# Substitutions in a minibinder against a YbaB/EbfC protein

A lone phenylalanine stood out among the aliphatic side chains and histidines of this largely helical site. It belonged to the target, a YbaB/EbfC family DNA-binding protein from Mycobacteriales.

Target sequence: MAVIHPDVKNTLLYADTVHDHLLSTIEKMRALAAEGISEDKDIAVKVDMNGQLADLWLKPGILDSKTAAEIAKEITRLVTTAGQQNADQVAELFRAAHELPDFDAVVAAHGSGDTTEPAPKAQADKLRV

The starting minibinder had 92 residues and met the target with two helices.

Starting sequence: NDDAGLTIQQKYAKTKRKLRLNFAKFIEEIYKLMLSLIAFLEKKAAEFEKNAKTAQEKAYPKQIRDAIKIIKEYADTSLDAIKMVKDMAAGF

A model of the two together, with the target as the first chain:
Amino acid sequence: MAVIHPDVKNTLLYADTVHDHLLSTIEKMRALAAEGISEDKDIAVKVDMNGQLADLWLKPGILDSKTAAEIAKEITRLVTTAGQQNADQVAELFRAAHELPDFDAVVAAHGSGDTTEPAPKAQADKLRV
Amino acid sequence: NDDAGLTIQQKYAKTKRKLRLNFAKFIEEIYKLMLSLIAFLEKKAAEFEKNAKTAQEKAYPKQIRDAIKIIKEYADTSLDAIKMVKDMAAGF
């Protein structure tokens, strides 16, 4: 096997790590869902990542105690509340994701080569336009 | 003030669209980072092409070009992800 120059190895390792971070964040975003249940525990909803109704459960016999209008109003309230929870979850996911992996931490965790040169991020900053 | 008159559902949709657009801007920074890593490696390749003396050093430009191909694919993926997130934020 040919010996790989440390700057090439470490730059590619860092790029791989940032790329995987992006893909993982997108996967977590697609998996987000929020749920709501009524105070009487006779209506439950689930909303998807867009805040749209993905699942609805009504307790059997609910029409013996509630009108259709009351049920519809409660579903609307539950979907609205779960939509806010979904928005809060998305905000937390993006806040956590906005820090890029640190180059030195990536090199120390996954691979190391002897190098006297600055971290690629510092060199990349020098090369930015 | 621009929120006056919006239903609560409309306010939630507006908030989620803003969050997704901010994430698209973050992905744009990842794209720019990938371009910066490519530029760094291109400079390294040029230095070795000009100055390499050993057989090992003369092999470095090919290693560098191979790494650049991979990082270009990551940059392209970042552009696709930006479009995907912006399309989700548009919603309809």
């Amino acid at each position: 096997m040919a010996v790989i120059h440390p700057d090439v190895k470490n730059t590619l390792l860092y790029a791989d790590t940032v790329h995987d971070h992006l893909l993982s964040t997108i996967e977590k975003m697609r998996a987000l869902a929020a749920e709501g249940i009524s105070e009487d525990k006779d209506i439950a909803v689930k909303v998807d990542m867009n805040g749209q109704l993905a699942d609805l459960w009504l307790k059997p016999g609910i029409l013996d105690s509630k009108t259709a209008a009351e049920i519809a109003k409660e579903i609307t309230r539950l979907v609205t509340t779960a939509g806010q929870q979904n928005a809060d979850q998305v905000a937390e996911l993006f806040r956590a994701a906005h820090e890029l992996p640190d180059f030195d931490a990536v090199v120390a965790a996954h691979g190391s080569g002897d190098t006297t040169e600055p971290a690629p991020k510092a060199q990349a900053d020098k090369l930015r336009v | 003030n621009d929120d006056a008159g919006l239903t609560i559902q409309q306010k939630y949709a507006k908030t989620k669209r803003k969050l997704r657009l901010n994430f698209a801007k973050f992905i744009e920074e990842i794209y720019k980072l990938m371009l910066s890593l490519i530029a760094f490696l291109e400079k390294k390749a040029a230095e070795f092409e000009k100055n390499a003396k050993t057989a090992q050093e003369k092999a470095y430009p090919k290693q560098i070009r191979d790494a650049i191909k991979i990082i270009k694919e990551y940059a392209d993926t970042s552009l696709d992800a930006i479009k995907m997130v912006k399309d989700m934020a548009a919603g309809f």

All structures and binding outcomes described here were computed predictions, and none was measured. Each design was built on and compared with the reference, meaning the best design up to that point.

## L41Y + Q63S + T77I

With L41Y + Q63S + T77I, predicted binding was reduced. On helix 1, Y41 kept leucine's contacts with target V8 and T11 and added hydrogen bonds to T11 and the D7 backbone. On helix 2, S63 lost the hydrogen bond to the backbone of target H5, while I77 stayed against target H19. Binder M34, L37 and F40 lost contacts, suggesting that tyrosine's bulk disturbed its helix, although no substitution was tested alone. The start remained the reference.

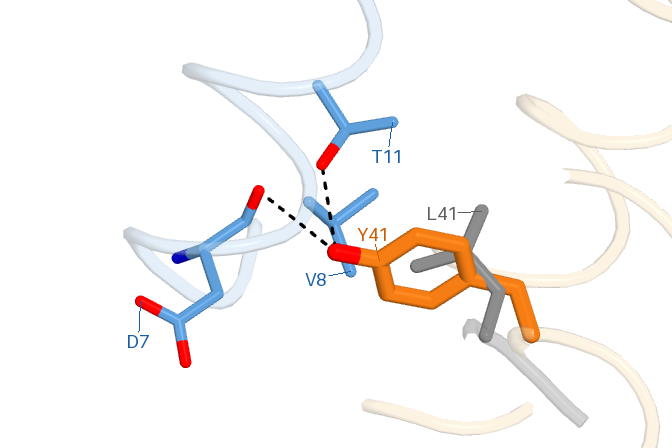
L41Y, with the old side chain in gray, the new one in orange, and target D7, V8 and T11 in blue. The close-ups each come from a single predicted structure, whose polar contacts are dashed; the discussion ignores those that don't recur across predictions.

## M88V

M88V left predicted binding unchanged and was not kept. Methionine, late in helix 2, had reached target M29 and M49, whereas the shorter valine only grazed target N50. Those methionine contacts apparently contributed little.

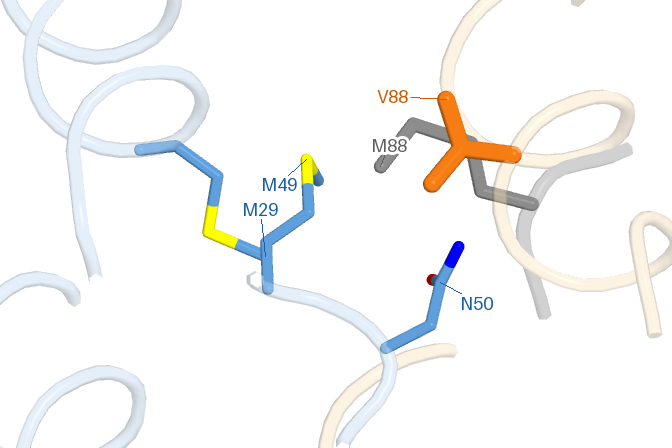
M88V beside target M29, M49 and N50.

## K16M

K16M improved predicted binding. The helix 1 lysine had donated a hydrogen bond to the backbone of target N50. Methionine instead lay against target A87 and V90, and binder Y12 gained contact with target G51. A flexible, uncharged chain probably suited this nonpolar patch better than a charge that is costly to bury. This design became the reference.

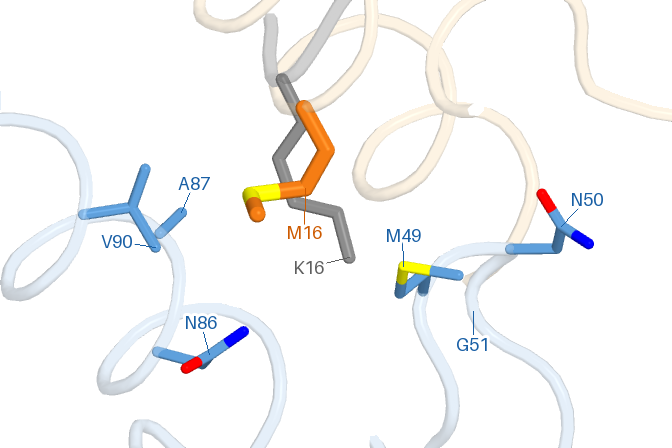
K16M among target residues including N50, A87 and V90.

## F23W

After F23W, predicted binding was unchanged. The larger ring on helix 1 retained target T25 and F94 and also reached M29 and L93, but binder L19 lost its contact with target F94. Gains and losses may have cancelled, and phenylalanine stayed.

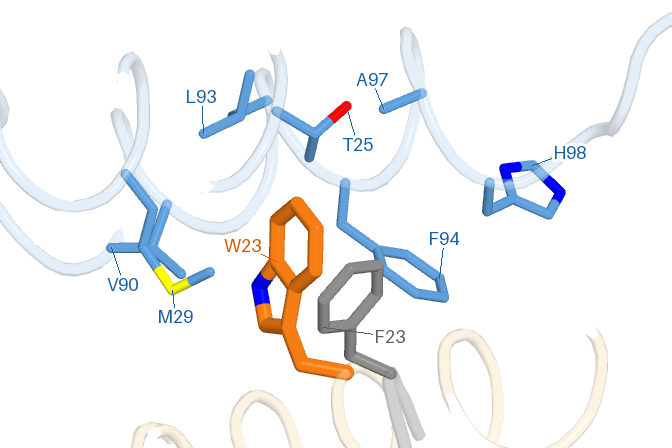
F23W near target T25, M29, L93 and F94.

## I30W + M84E + F92L

The combination I30W + M84E + F92L reduced predicted binding and was dropped. I30, on helix 1, had nestled among target V18, L22 and L100; tryptophan gave up V18 and reached target H21 and A97. E84, on helix 2, traded nonpolar contact with target I26 for a salt bridge to target R30, and the terminal L92 made no lasting contact. Crowding at position 30 or charge at 84 could have been responsible.

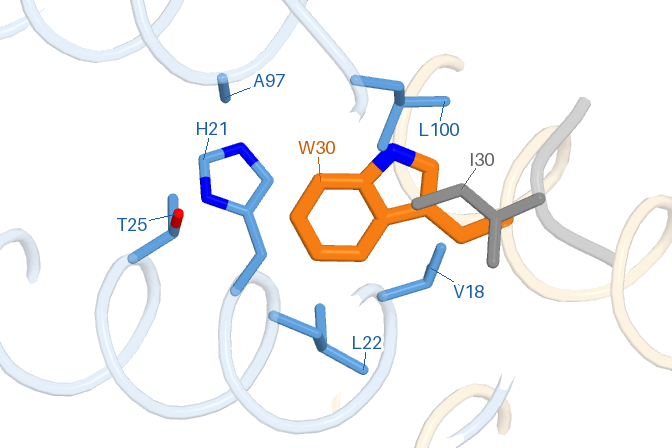
I30W with target V18, H21, L22, A97 and L100.

## F26T

Predicted binding improved with F26T. The helix 1 phenylalanine had rested against target A97, H98 and L100. Threonine replaced those contacts with a hydrogen bond to H98, and binder F23 gained contact with target I26. A small polar group may have matched the histidine better while letting the neighboring ring settle. F26T joined K16M in the reference.

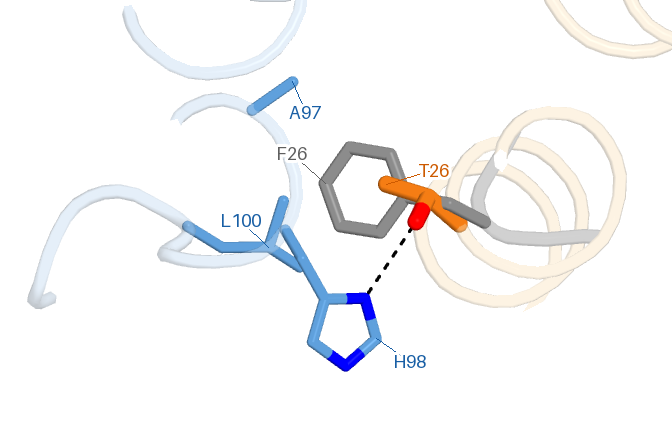
F26T beside target A97, H98 and L100.

## R20F + F40N + I64A

Together, R20F + F40N + I64A improved predicted binding. On helix 1, arginine had hydrogen-bonded to target N50 and the M49 backbone, whereas phenylalanine lay against the hydrophobic target residues M29, V90 and F94. N40 gave up contacts with target D7 and Q123, and A64, on helix 2, drew back from target V8. The new ring was a plausible source of the gain, but its effect was not isolated. All three were carried forward.

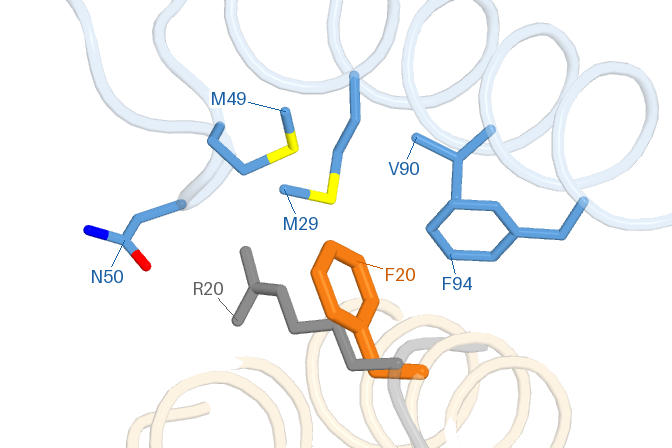
R20F with target M29, M49, N50, V90 and F94.

## F23Y + M34V + I71V

Predicted binding was unchanged by F23Y + M34V + I71V. Y23 held target T25, F94 and A97 but lost I26. V34 only brushed target V18, where methionine had spanned A15, V18 and H19, and V71 kept target A15 but lost L12. The contacts did not explain why this thinner interface fared as well. The reference stood.

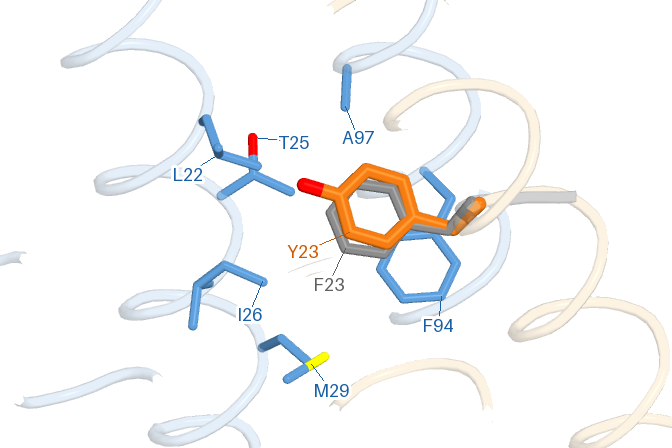
F23Y near target T25, I26, F94 and A97.

## I27V

I27V made no appreciable difference to predicted binding and was not adopted. Both branched side chains reached target L22 from helix 1, so isoleucine's extra carbon seemed dispensable, even though binder F23 lost touch with target I26.

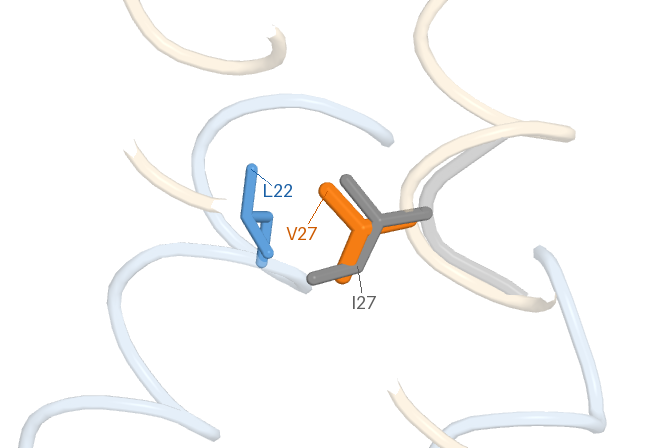
I27V next to target L22.

## Y60H

With Y60H, predicted binding held steady. Histidine lay against target H5 from helix 2, as tyrosine had, suggesting that either ring could serve beside this loop. The reference kept tyrosine.

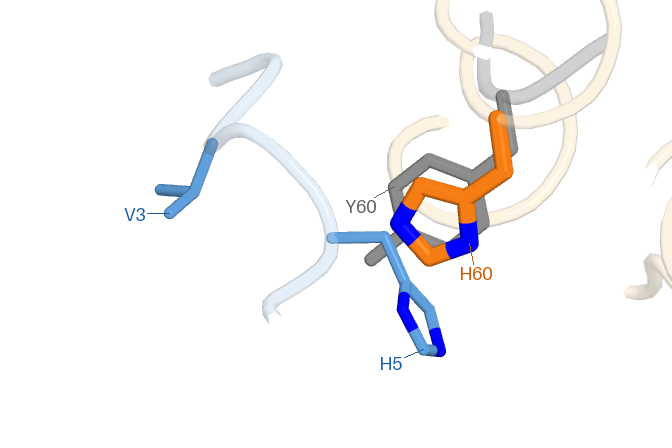
Y60H beside target V3 and H5.

## Y60T

Y60T left predicted binding unchanged and was set aside. Threonine still touched target H5, while binder Q56 gained a hydrogen bond to the backbone of target V3 and binder F48 lost target V8. Position 60 apparently did not need a ring at all.

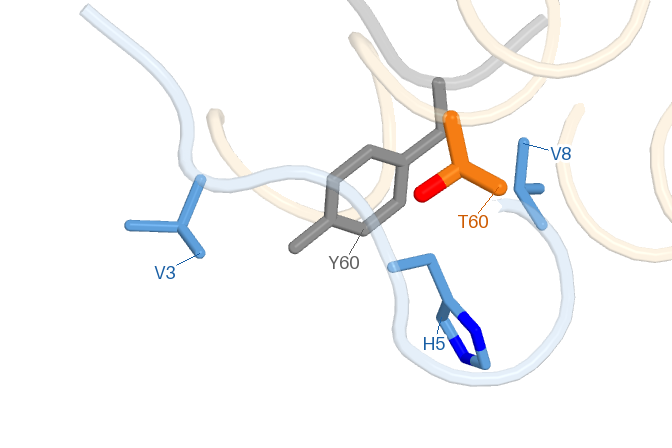
Y60T with target V3, H5 and V8.

## I8P + F48Y + S78D

For I8P + F48Y + S78D, predicted binding stayed level. Proline, early in helix 1, loosened the contact with target T80. Y48 added a hydrogen bond to target H5 but lost V8, perhaps an even trade. On helix 2, D78 hardly reached target L22, like serine before it. None was retained.

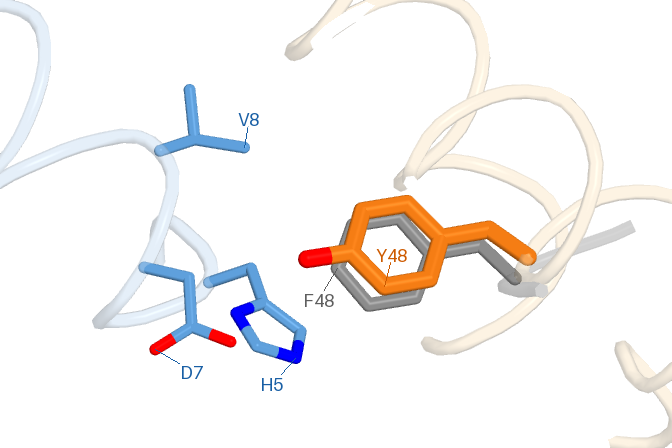
F48Y near target H5, D7 and V8.

## M34R + L41F + F92V

Predicted binding was reduced by M34R + L41F + F92V, and the reference stayed. R34 hydrogen-bonded to target H19 but abandoned A15 and V18. F41 added target D7 to leucine's contacts, and V92 lost target M49. Since an earlier design had tolerated valine at 34, lost contact there seemed an insufficient explanation. The new charge, or a ring at 41 as in the L41Y design, may have been the burden.

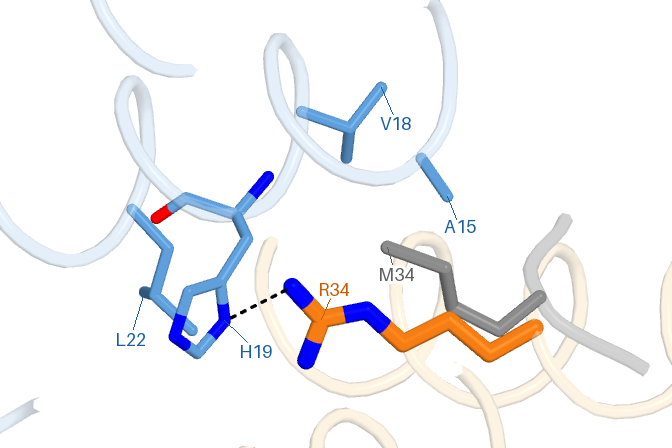
M34R among target A15, V18, H19 and L22.

## Y74R

Y74R gave unchanged predicted binding and was not kept. The helix 2 tyrosine had covered target A15, D16 and H19 and hydrogen-bonded to D16. Arginine formed a salt bridge with D16 and stayed against H19, so charge pairing possibly offset the lost ring.

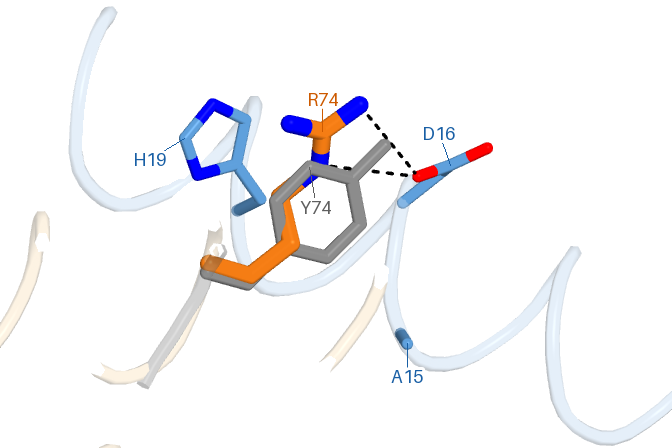
Y74R beside target A15, D16 and H19.

## Q56F

After Q56F, predicted binding was much the same. Glutamine on helix 2 had only skimmed target V3, whereas phenylalanine leaned on V3 and H5 and made a backbone hydrogen bond with H5. Binder Y60 gained contacts while binder K44 and F48 lost some, suggesting a rearrangement without net benefit. Glutamine stayed.

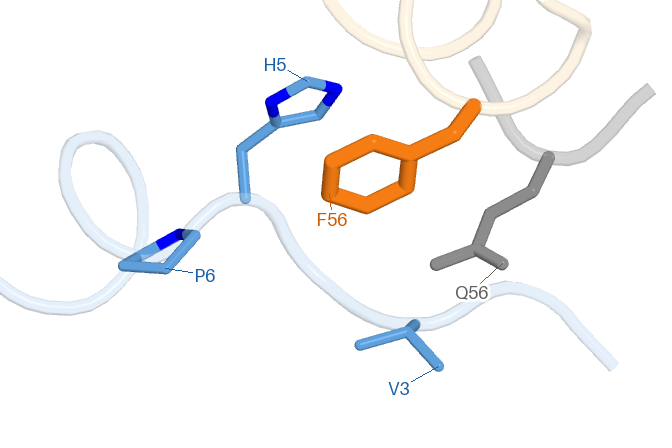
Q56F with target V3, H5 and P6.

## L37F + I70H + Y74H

L37F + I70H + Y74H left predicted binding unchanged. F37 met target T11, Y14 and A15 as leucine had, though binder L33 lost target Y14. H70 stayed against target L12, H74 stayed against target A15 and H19, and both hydrogen-bonded to target D16. That acidic neighbor probably helped accommodate the polar rings. The reference was retained.

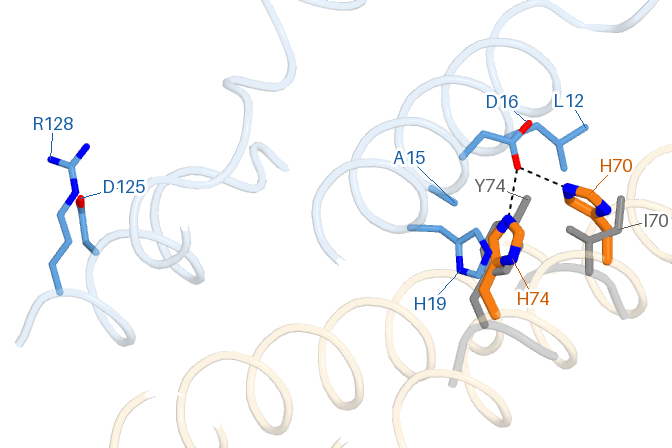
Y74H and I70H near target L12, A15, D16 and H19.

## K16M + R20F + F26T + F40N + I64A

The best design overall carried these five substitutions, and its predicted binding was greatly improved over the start, with a confidently modelled interface.

Final sequence: NDDAGLTIQQKYAKTMRKLFLNFAKTIEEIYKLMLSLIANLEKKAAEFEKNAKTAQEKAYPKQARDAIKIIKEYADTSLDAIKMVKDMAAGF

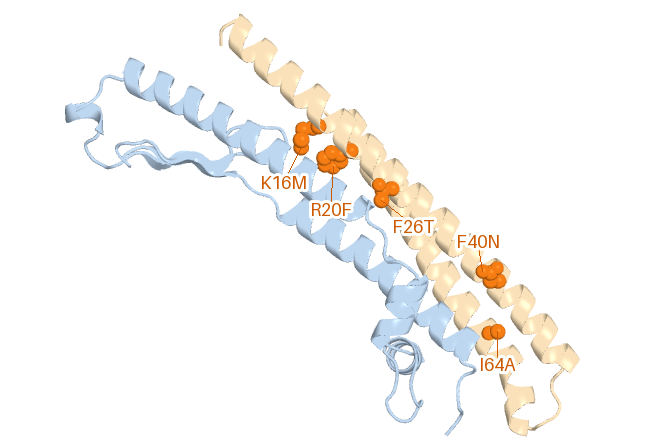
The whole final complex, with the target in pale blue, the binder in pale orange, and side chains that differ from the start as orange spheres.

## What this target wanted from a binder

The predictions favored a long hydrophobic face on helix 1. Binder M16, L19, F20 and F23 covered the patch around target V90 and F94, and designs with nonpolar side chains at 16 and 20 outranked their charged predecessors, though only K16M was tested alone. At binder position 26, a small hydrogen-bonding partner for target H98 was preferred to phenylalanine. Binder I27, I30, L33, M34, L37 and L41 continued the nonpolar stripe along the target helix from V8 to L22.

Polar contacts completed the modelled interface: binder K44 paired with target D7, binder Q63 with the backbone of target V3 and H5, and binder position 74 with target D16, where tyrosine, arginine and histidine all served. Binder positions 23, 27, 56, 60 and 88 tolerated the substitutions tried, and added contacts did not guarantee a gain.

The predictions disfavored designs with aromatic bulk at binder position 30 or 41, arginine at 34, or glutamate at 84. Each appeared only alongside other substitutions, so these were grounds for caution rather than established individual penalties.